# Variants of a minibinder against a Bacillaceae STAS domain-containing protein

The target is a STAS domain-containing protein from Bacillaceae, possibly a single domain of it, and the binder is a 90-residue minibinder.

Target sequence: MKGEESELEELRDEIRALNQKVTDCDQLIKDLSAPIIPSIVPETILIPFTGRLDADRFELMITKITEYTFSANVSTAVIDFTAISKKEIGEISIFGRYIENLTSTLKLMGVQVLFVGFTPAITQILAESGMAFVKELNTFSSFRTALQYLMKEKGMVFQKINES

Starting binder sequence: SNVLLTLRFTLGGGTVRVKVTVTTEEAVLQLRYGIDHLLVYLDMVGTPRAKRIARKVERLADRVFNAAPEDVDVARVAREIEELSDEINS

Here is the predicted structure of the unmutated complex.
Amino acid sequence: MKGEESELEELRDEIRALNQKVTDCDQLIKDLSAPIIPSIVPETILIPFTGRLDADRFELMITKITEYTFSANVSTAVIDFTAISKKEIGEISIFGRYIENLTSTLKLMGVQVLFVGFTPAITQILAESGMAFVKELNTFSSFRTALQYLMKEKGMVFQKINES
Amino acid sequence: SNVLLTLRFTLGGGTVRVKVTVTTEEAVLQLRYGIDHLLVYLDMVGTPRAKRIARKVERLADRVFNAAPEDVDVARVAREIEELSDEINS
């Protein structure tokens, strides 16, 4: 009986330690969910979305991007949806709201937002949302076309900065 | 931690420096973005020499964009990007 209580407490300690390891792994996975990648274009970051997009992941991504943008001199964010199809969308009815929240938050911080790689299904979901902001989105078929737009928009400024 | 990718190249005075230690998928994504930077830059330069180099970059792109991430030789592709960047700047 006395040995059983000590063994139970040791097992409880092990369970707590394993739970902490699971929590740490889960946080690492969430940190990986929104890599922020610098570009050769000045003040520009690239953010590829991958995997399932539910409300929790969107909030983590918005928070991470916002914190990075606050601490760094960012004027443009390229958000890449190439890996996102309808099946990655967790809750279709709120997807438009999260895109609006992301876009308006970054816009308030003075960050231009370019969306890349919306599939026809994603485009239809946004169009069917009835939300007015959808018509104002800067969308591009690919990262290459978005980059072409950016380099033209910033080309003279980019060259002058690098030459000085 | 294990370094999966180290990539450094310069175009038009801008420098990309990346180090990836987490996943092969992220490493390959970084390589694909690097290739796209080369292609767009060369298209904007547009000279006959830039077009010749762009054809080399397009062949690299075909291999890297059409392969599953686990099939990409990350270190090899990184060196090819850096060599092509050096050729552009020479």

The site on the target spans a loop (I37, S39, I40), strand residues (L46, P48, D80) and a helical surface (F143, R144, L147, Q148, M151). Helix 1 of the starting binder lies across all three, with further contacts from strands 1 and 2.

All structures and changes in binding described here come from computation, not experiment. Each mutation is made in the binder and compared with the parent, the best design up to that point.

## 1. V40L

Checked in silico, V40L looks like a downgrade in binding. In helix 1 of the parent, V40 rests against target L147, Q148 and M151. Leucine loses M151 and the pose shifts, bringing binder L39 to target R144 and binder Y41 and M44 to target F158. The longer side chain may fit poorly against the target helix, and valine stays.

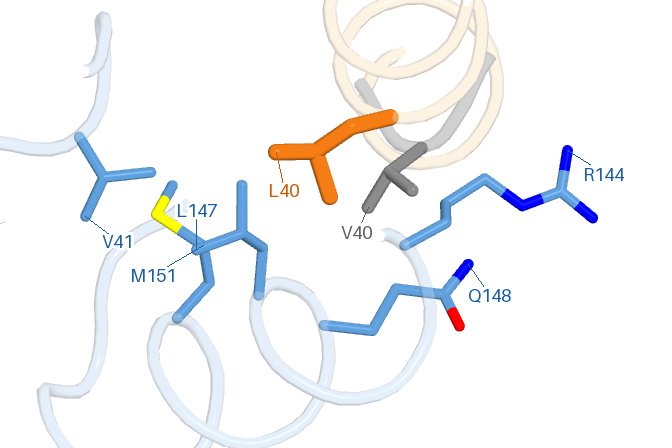
V40L beside target R144, L147, Q148 and M151, with the old side chain in gray, the new one in orange and target residues in blue. The close-ups each come from a single predicted structure, whose polar contacts are dashed; the description keeps to bonds found in a majority of the models.

## 2. H37L

Applied to the parent, H37L is predicted to strongly disfavor binding. H37, in helix 1, hydrogen-bonds to target S39 while lying against I40, F143 and L147. Leucine keeps these hydrophobic neighbors but loses S39 altogether, suggesting that nonpolar packing cannot replace the polar interaction of the imidazole ring. Histidine is retained.

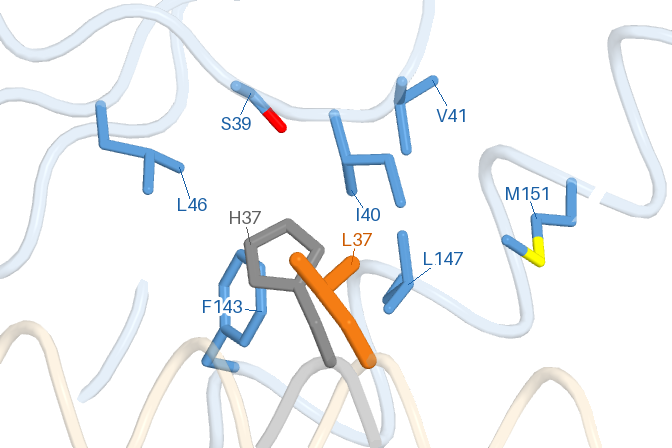
H37L with target S39, I40, F143 and L147.

## 3. L11P

Benchmarked against the parent, L11P ranks far lower for predicted binding. L11, in strand 1, contacts target I40, whereas the proline variant cannot be placed reliably on the target. Proline lacks a backbone amide hydrogen and probably disrupts the strand. The mutation is dropped.

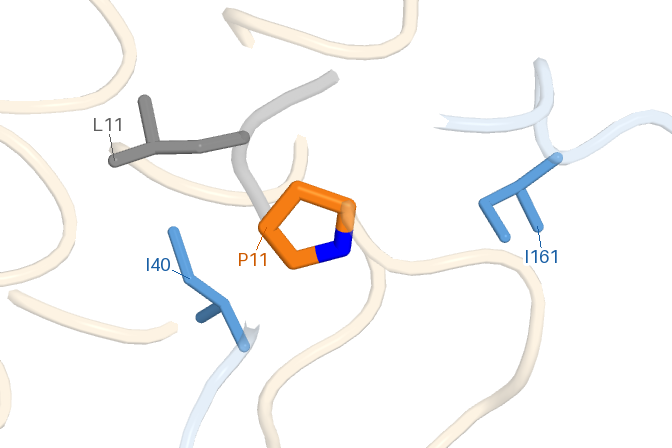
L11P with target I40 and I161.

## 4. V40I

In silico, V40I appears to weaken binding and is set aside. Isoleucine keeps target L147 and Q148 but trades M151 for R144, and binder L29 loses target P48. Isoleucine shares the β-branching of valine, so the likelier problem is the extra carbon, which leucine also carries.

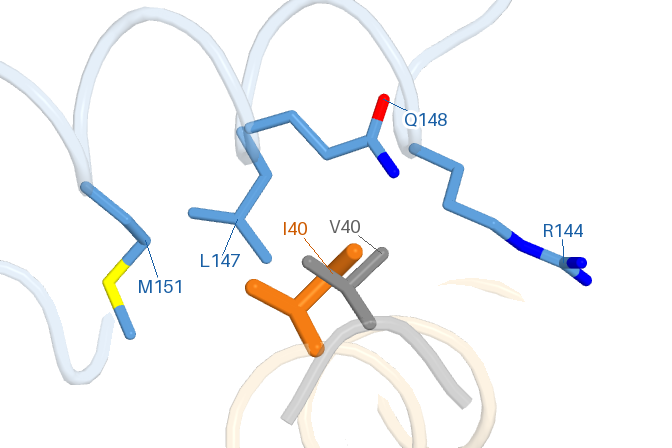
V40I with target R144, L147, Q148 and M151.

## 5. V40W

Introduced into the parent, V40W is expected to disfavor binding severely. No dependable bound arrangement emerges, so the contacts of valine with target L147, Q148 and M151 have no counterpart to compare. A large penalty for the bulky indole is consistent with limited room at this position. The parent is unchanged.

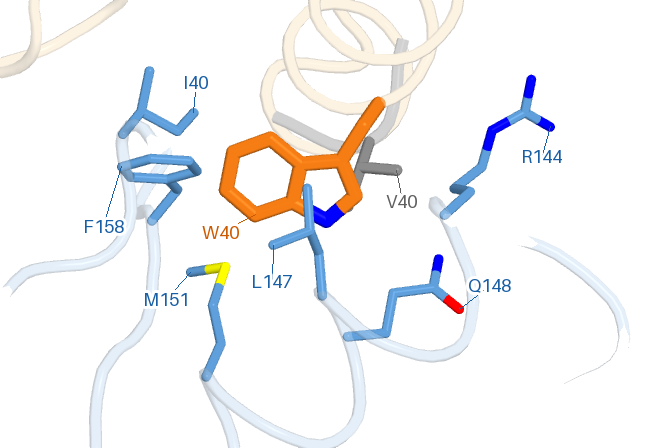
V40W with target L147, Q148, M151 and F158.

## 6. E25V

Compared with the parent, E25V ranks far higher for predicted binding and becomes the new parent. Neither glutamate nor valine at this helix 1 position makes a persistent target contact. The pose shifts, however: binder F9 meets target I40, and binder H37 gains a hydrogen bond to the backbone of that residue. Removing the charge may help the binder settle differently, but local contacts do not explain the gain.

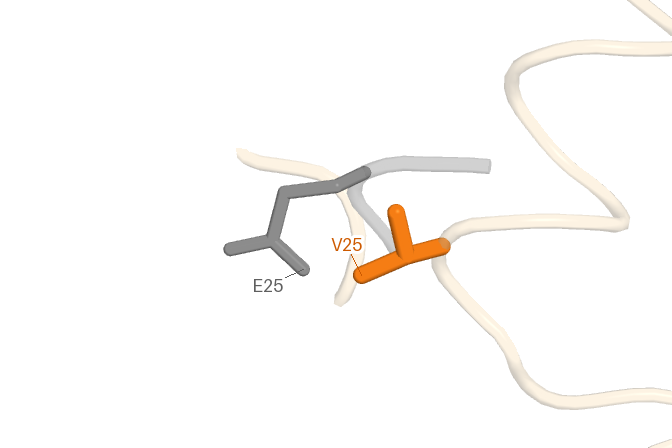
E25V, with no target residue near enough to be drawn.

## 7. G14R

Checked computationally, G14R looks like an upgrade in binding and is carried forward. G14, in strand 2, only grazes target I40, whereas arginine lies against both I40 and P42. Its long aliphatic stem plausibly covers loop surface that glycine cannot reach. As the pose shifts, binder Y33 gains packing against target D80 and binder M44 reaches target F158, while binder V40 loses a contact with target R144.

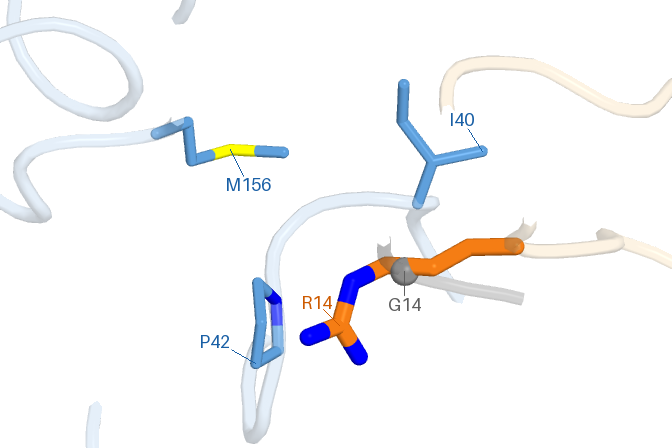
G14R with target I40, P42 and M156.

## 8. R49W

Applied to the parent, R49W is predicted to be roughly neutral for binding and is not kept. R49, in helix 2, hydrogen-bonds to the backbone of target N162 and touches N162 and E163. Tryptophan holds no lasting contact, although binder R14 gains a hydrogen bond to the backbone of target I40. Either the target's C-terminal tail contributes little or the new bond offsets its loss.

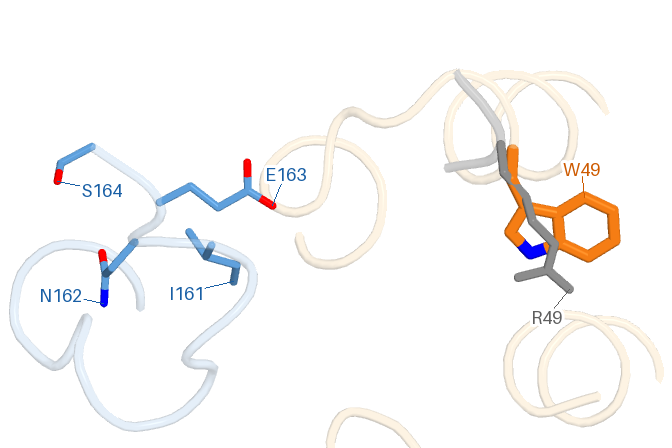
R49W with target I161, N162, E163 and S164.

## 9. L11F

Set against the parent, L11F ranks far lower for modelled binding and is dropped. Phenylalanine still contacts target I40, but binder V16 separates from target P38 and S39. The larger, more rigid ring may hold the binder's sheet away from this loop.

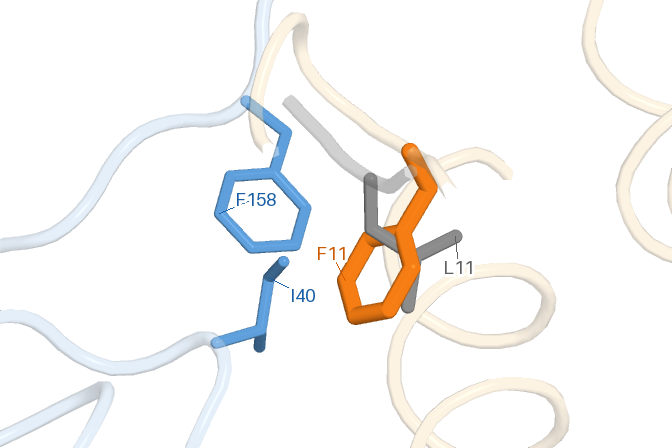
L11F with target I40 and F158.

## 10. D36V

In silico, D36V looks about even with the parent, which keeps aspartate. Valine at this helix 1 position stays against target F143 and R144 but cannot form the salt bridge to R144. Binder V40 and M44 gain target R144 and K152, respectively, while binder V16 loses target P38 and binder Y33 loses its packing against target D80. The salt bridge appears dispensable, or is compensated by the new packing.

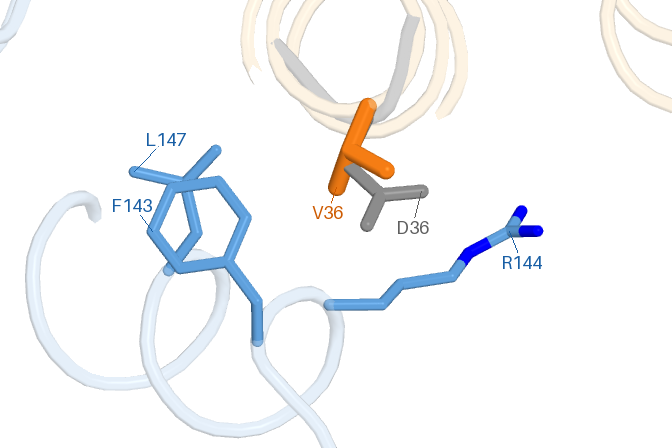
D36V with target F143, R144 and L147.

## 11. L11V

Made in the parent, L11V leaves predicted binding about the same and is not adopted. Valine preserves the contact with target I40, although binder F9 loses its own contact there. Alongside the proline and phenylalanine results, this suggests that the position suits a modest aliphatic side chain compatible with a strand.

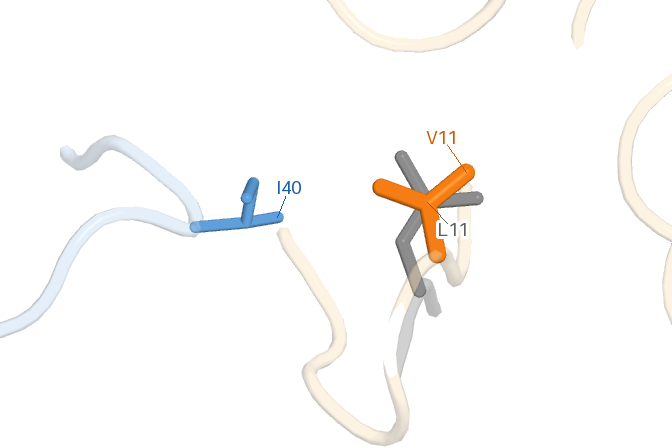
L11V with target I40.

## 12. Y33A

Benchmarked against the parent, Y33A ranks lower for computed binding. Y33, in helix 1, spans target I37, L46, P48, D80 and F143 and hydrogen-bonds to D80. Alanine merely brushes I37, L46 and F143. New contacts from binder L29 to target P48 and from binder V40 to target R144 apparently cannot replace the ring and its hydroxyl, so tyrosine stays.

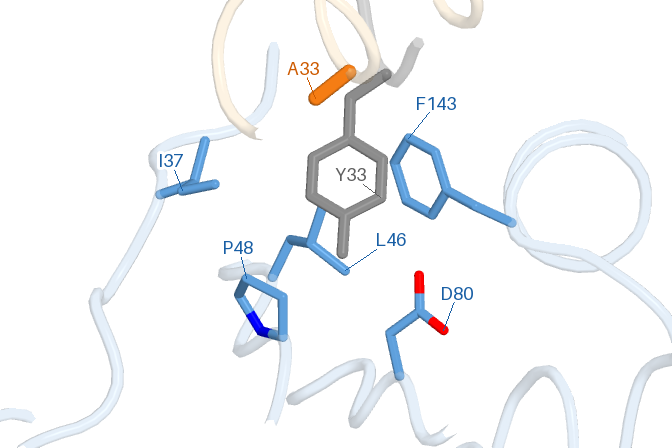
Y33A with target I37, L46, P48, D80 and F143.

## 13. Q30I

Checked in silico, Q30I appears to improve binding and joins the parent. Both side chains at this helix 1 position contact target I37, but isoleucine probably matches that nonpolar partner better than an amide does. Binder V18, V22 and L29 gain target I37, P35 and P48, respectively, while binder F9 loses target I40 and binder Y33 loses target I37.

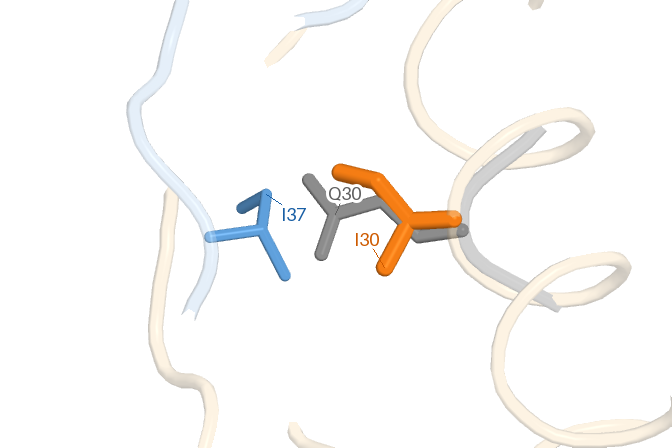
Q30I with target I37.

## 14. I88M

Applied to the parent, I88M is expected to have little effect on binding and is not retained. Neither residue at this helix 3 position engages the target consistently, which fits a neutral exchange of hydrophobic side chains.

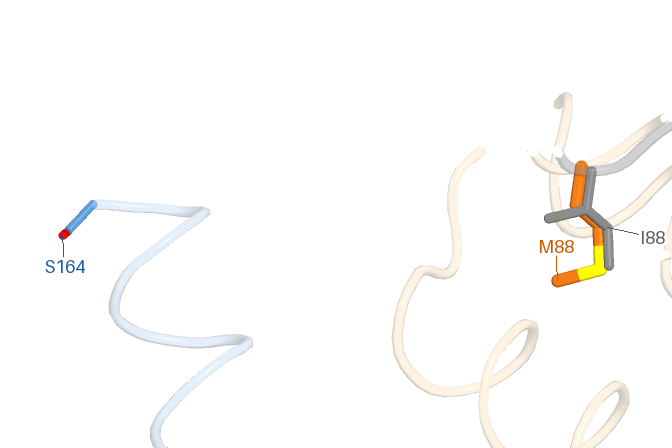
I88M with target S164.

## 15. L39V

Compared with the parent, L39V ranks about equally for predicted binding. L39, in helix 1, scarcely reaches target R144, whereas valine sits against it. This added contact seems to contribute little, and leucine stays.

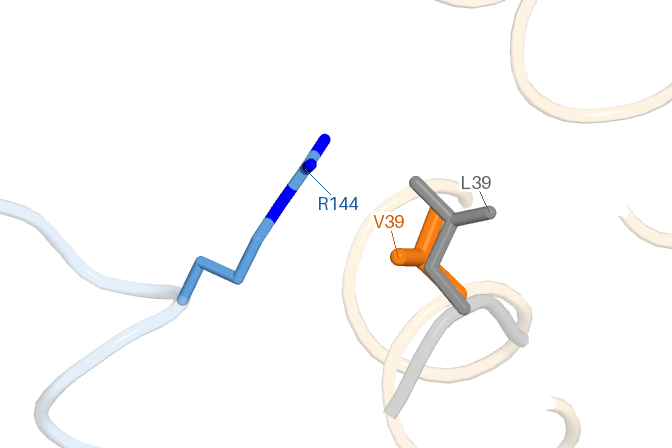
L39V with target R144.

## Final design and target preferences

The best design is G14R/E25V/Q30I. It ranks far above the starting binder for predicted binding, and its interface is modelled with confidence.

Final binder sequence: SNVLLTLRFTLGGRTVRVKVTVTTVEAVLILRYGIDHLLVYLDMVGTPRAKRIARKVERLADRVFNAAPEDVDVARVAREIEELSDEINS

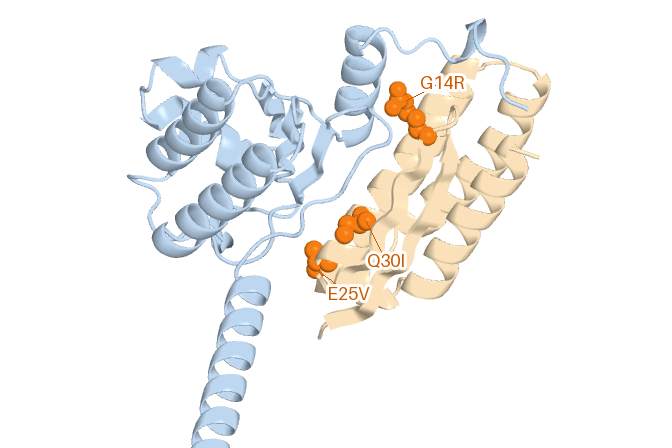
The final complex, with the target in pale blue, the binder in pale orange and the side chains changed by G14R/E25V/Q30I as orange spheres.

The predictions favor a largely hydrophobic face on binder helix 1, anchored by rings that both pack and hydrogen-bond. Binder Y33 covers target L46, P48 and F143 and bonds to D80, while binder H37 bonds to target S39 and the I40 backbone. Around them, isoleucine is preferred to glutamine at binder position 30, facing target I37, and compact valine is preferred at binder position 40, facing target L147, Q148 and M151. Valine is also strongly favored over glutamate at binder position 25, apparently through an indirect effect.

Along the target loop from P38 to P42, the predictions favor close packing by the binder's sheet, with leucine or valine at position 11 and arginine over glycine at position 14. Binder positions 36, 39, 49 and 88 each tolerate the one substitution tried. The changes to avoid in the binder are enlarging V40, placing proline or phenylalanine at position 11, and exchanging Y33 or H37 for a side chain that lacks the ring and its hydrogen bonding.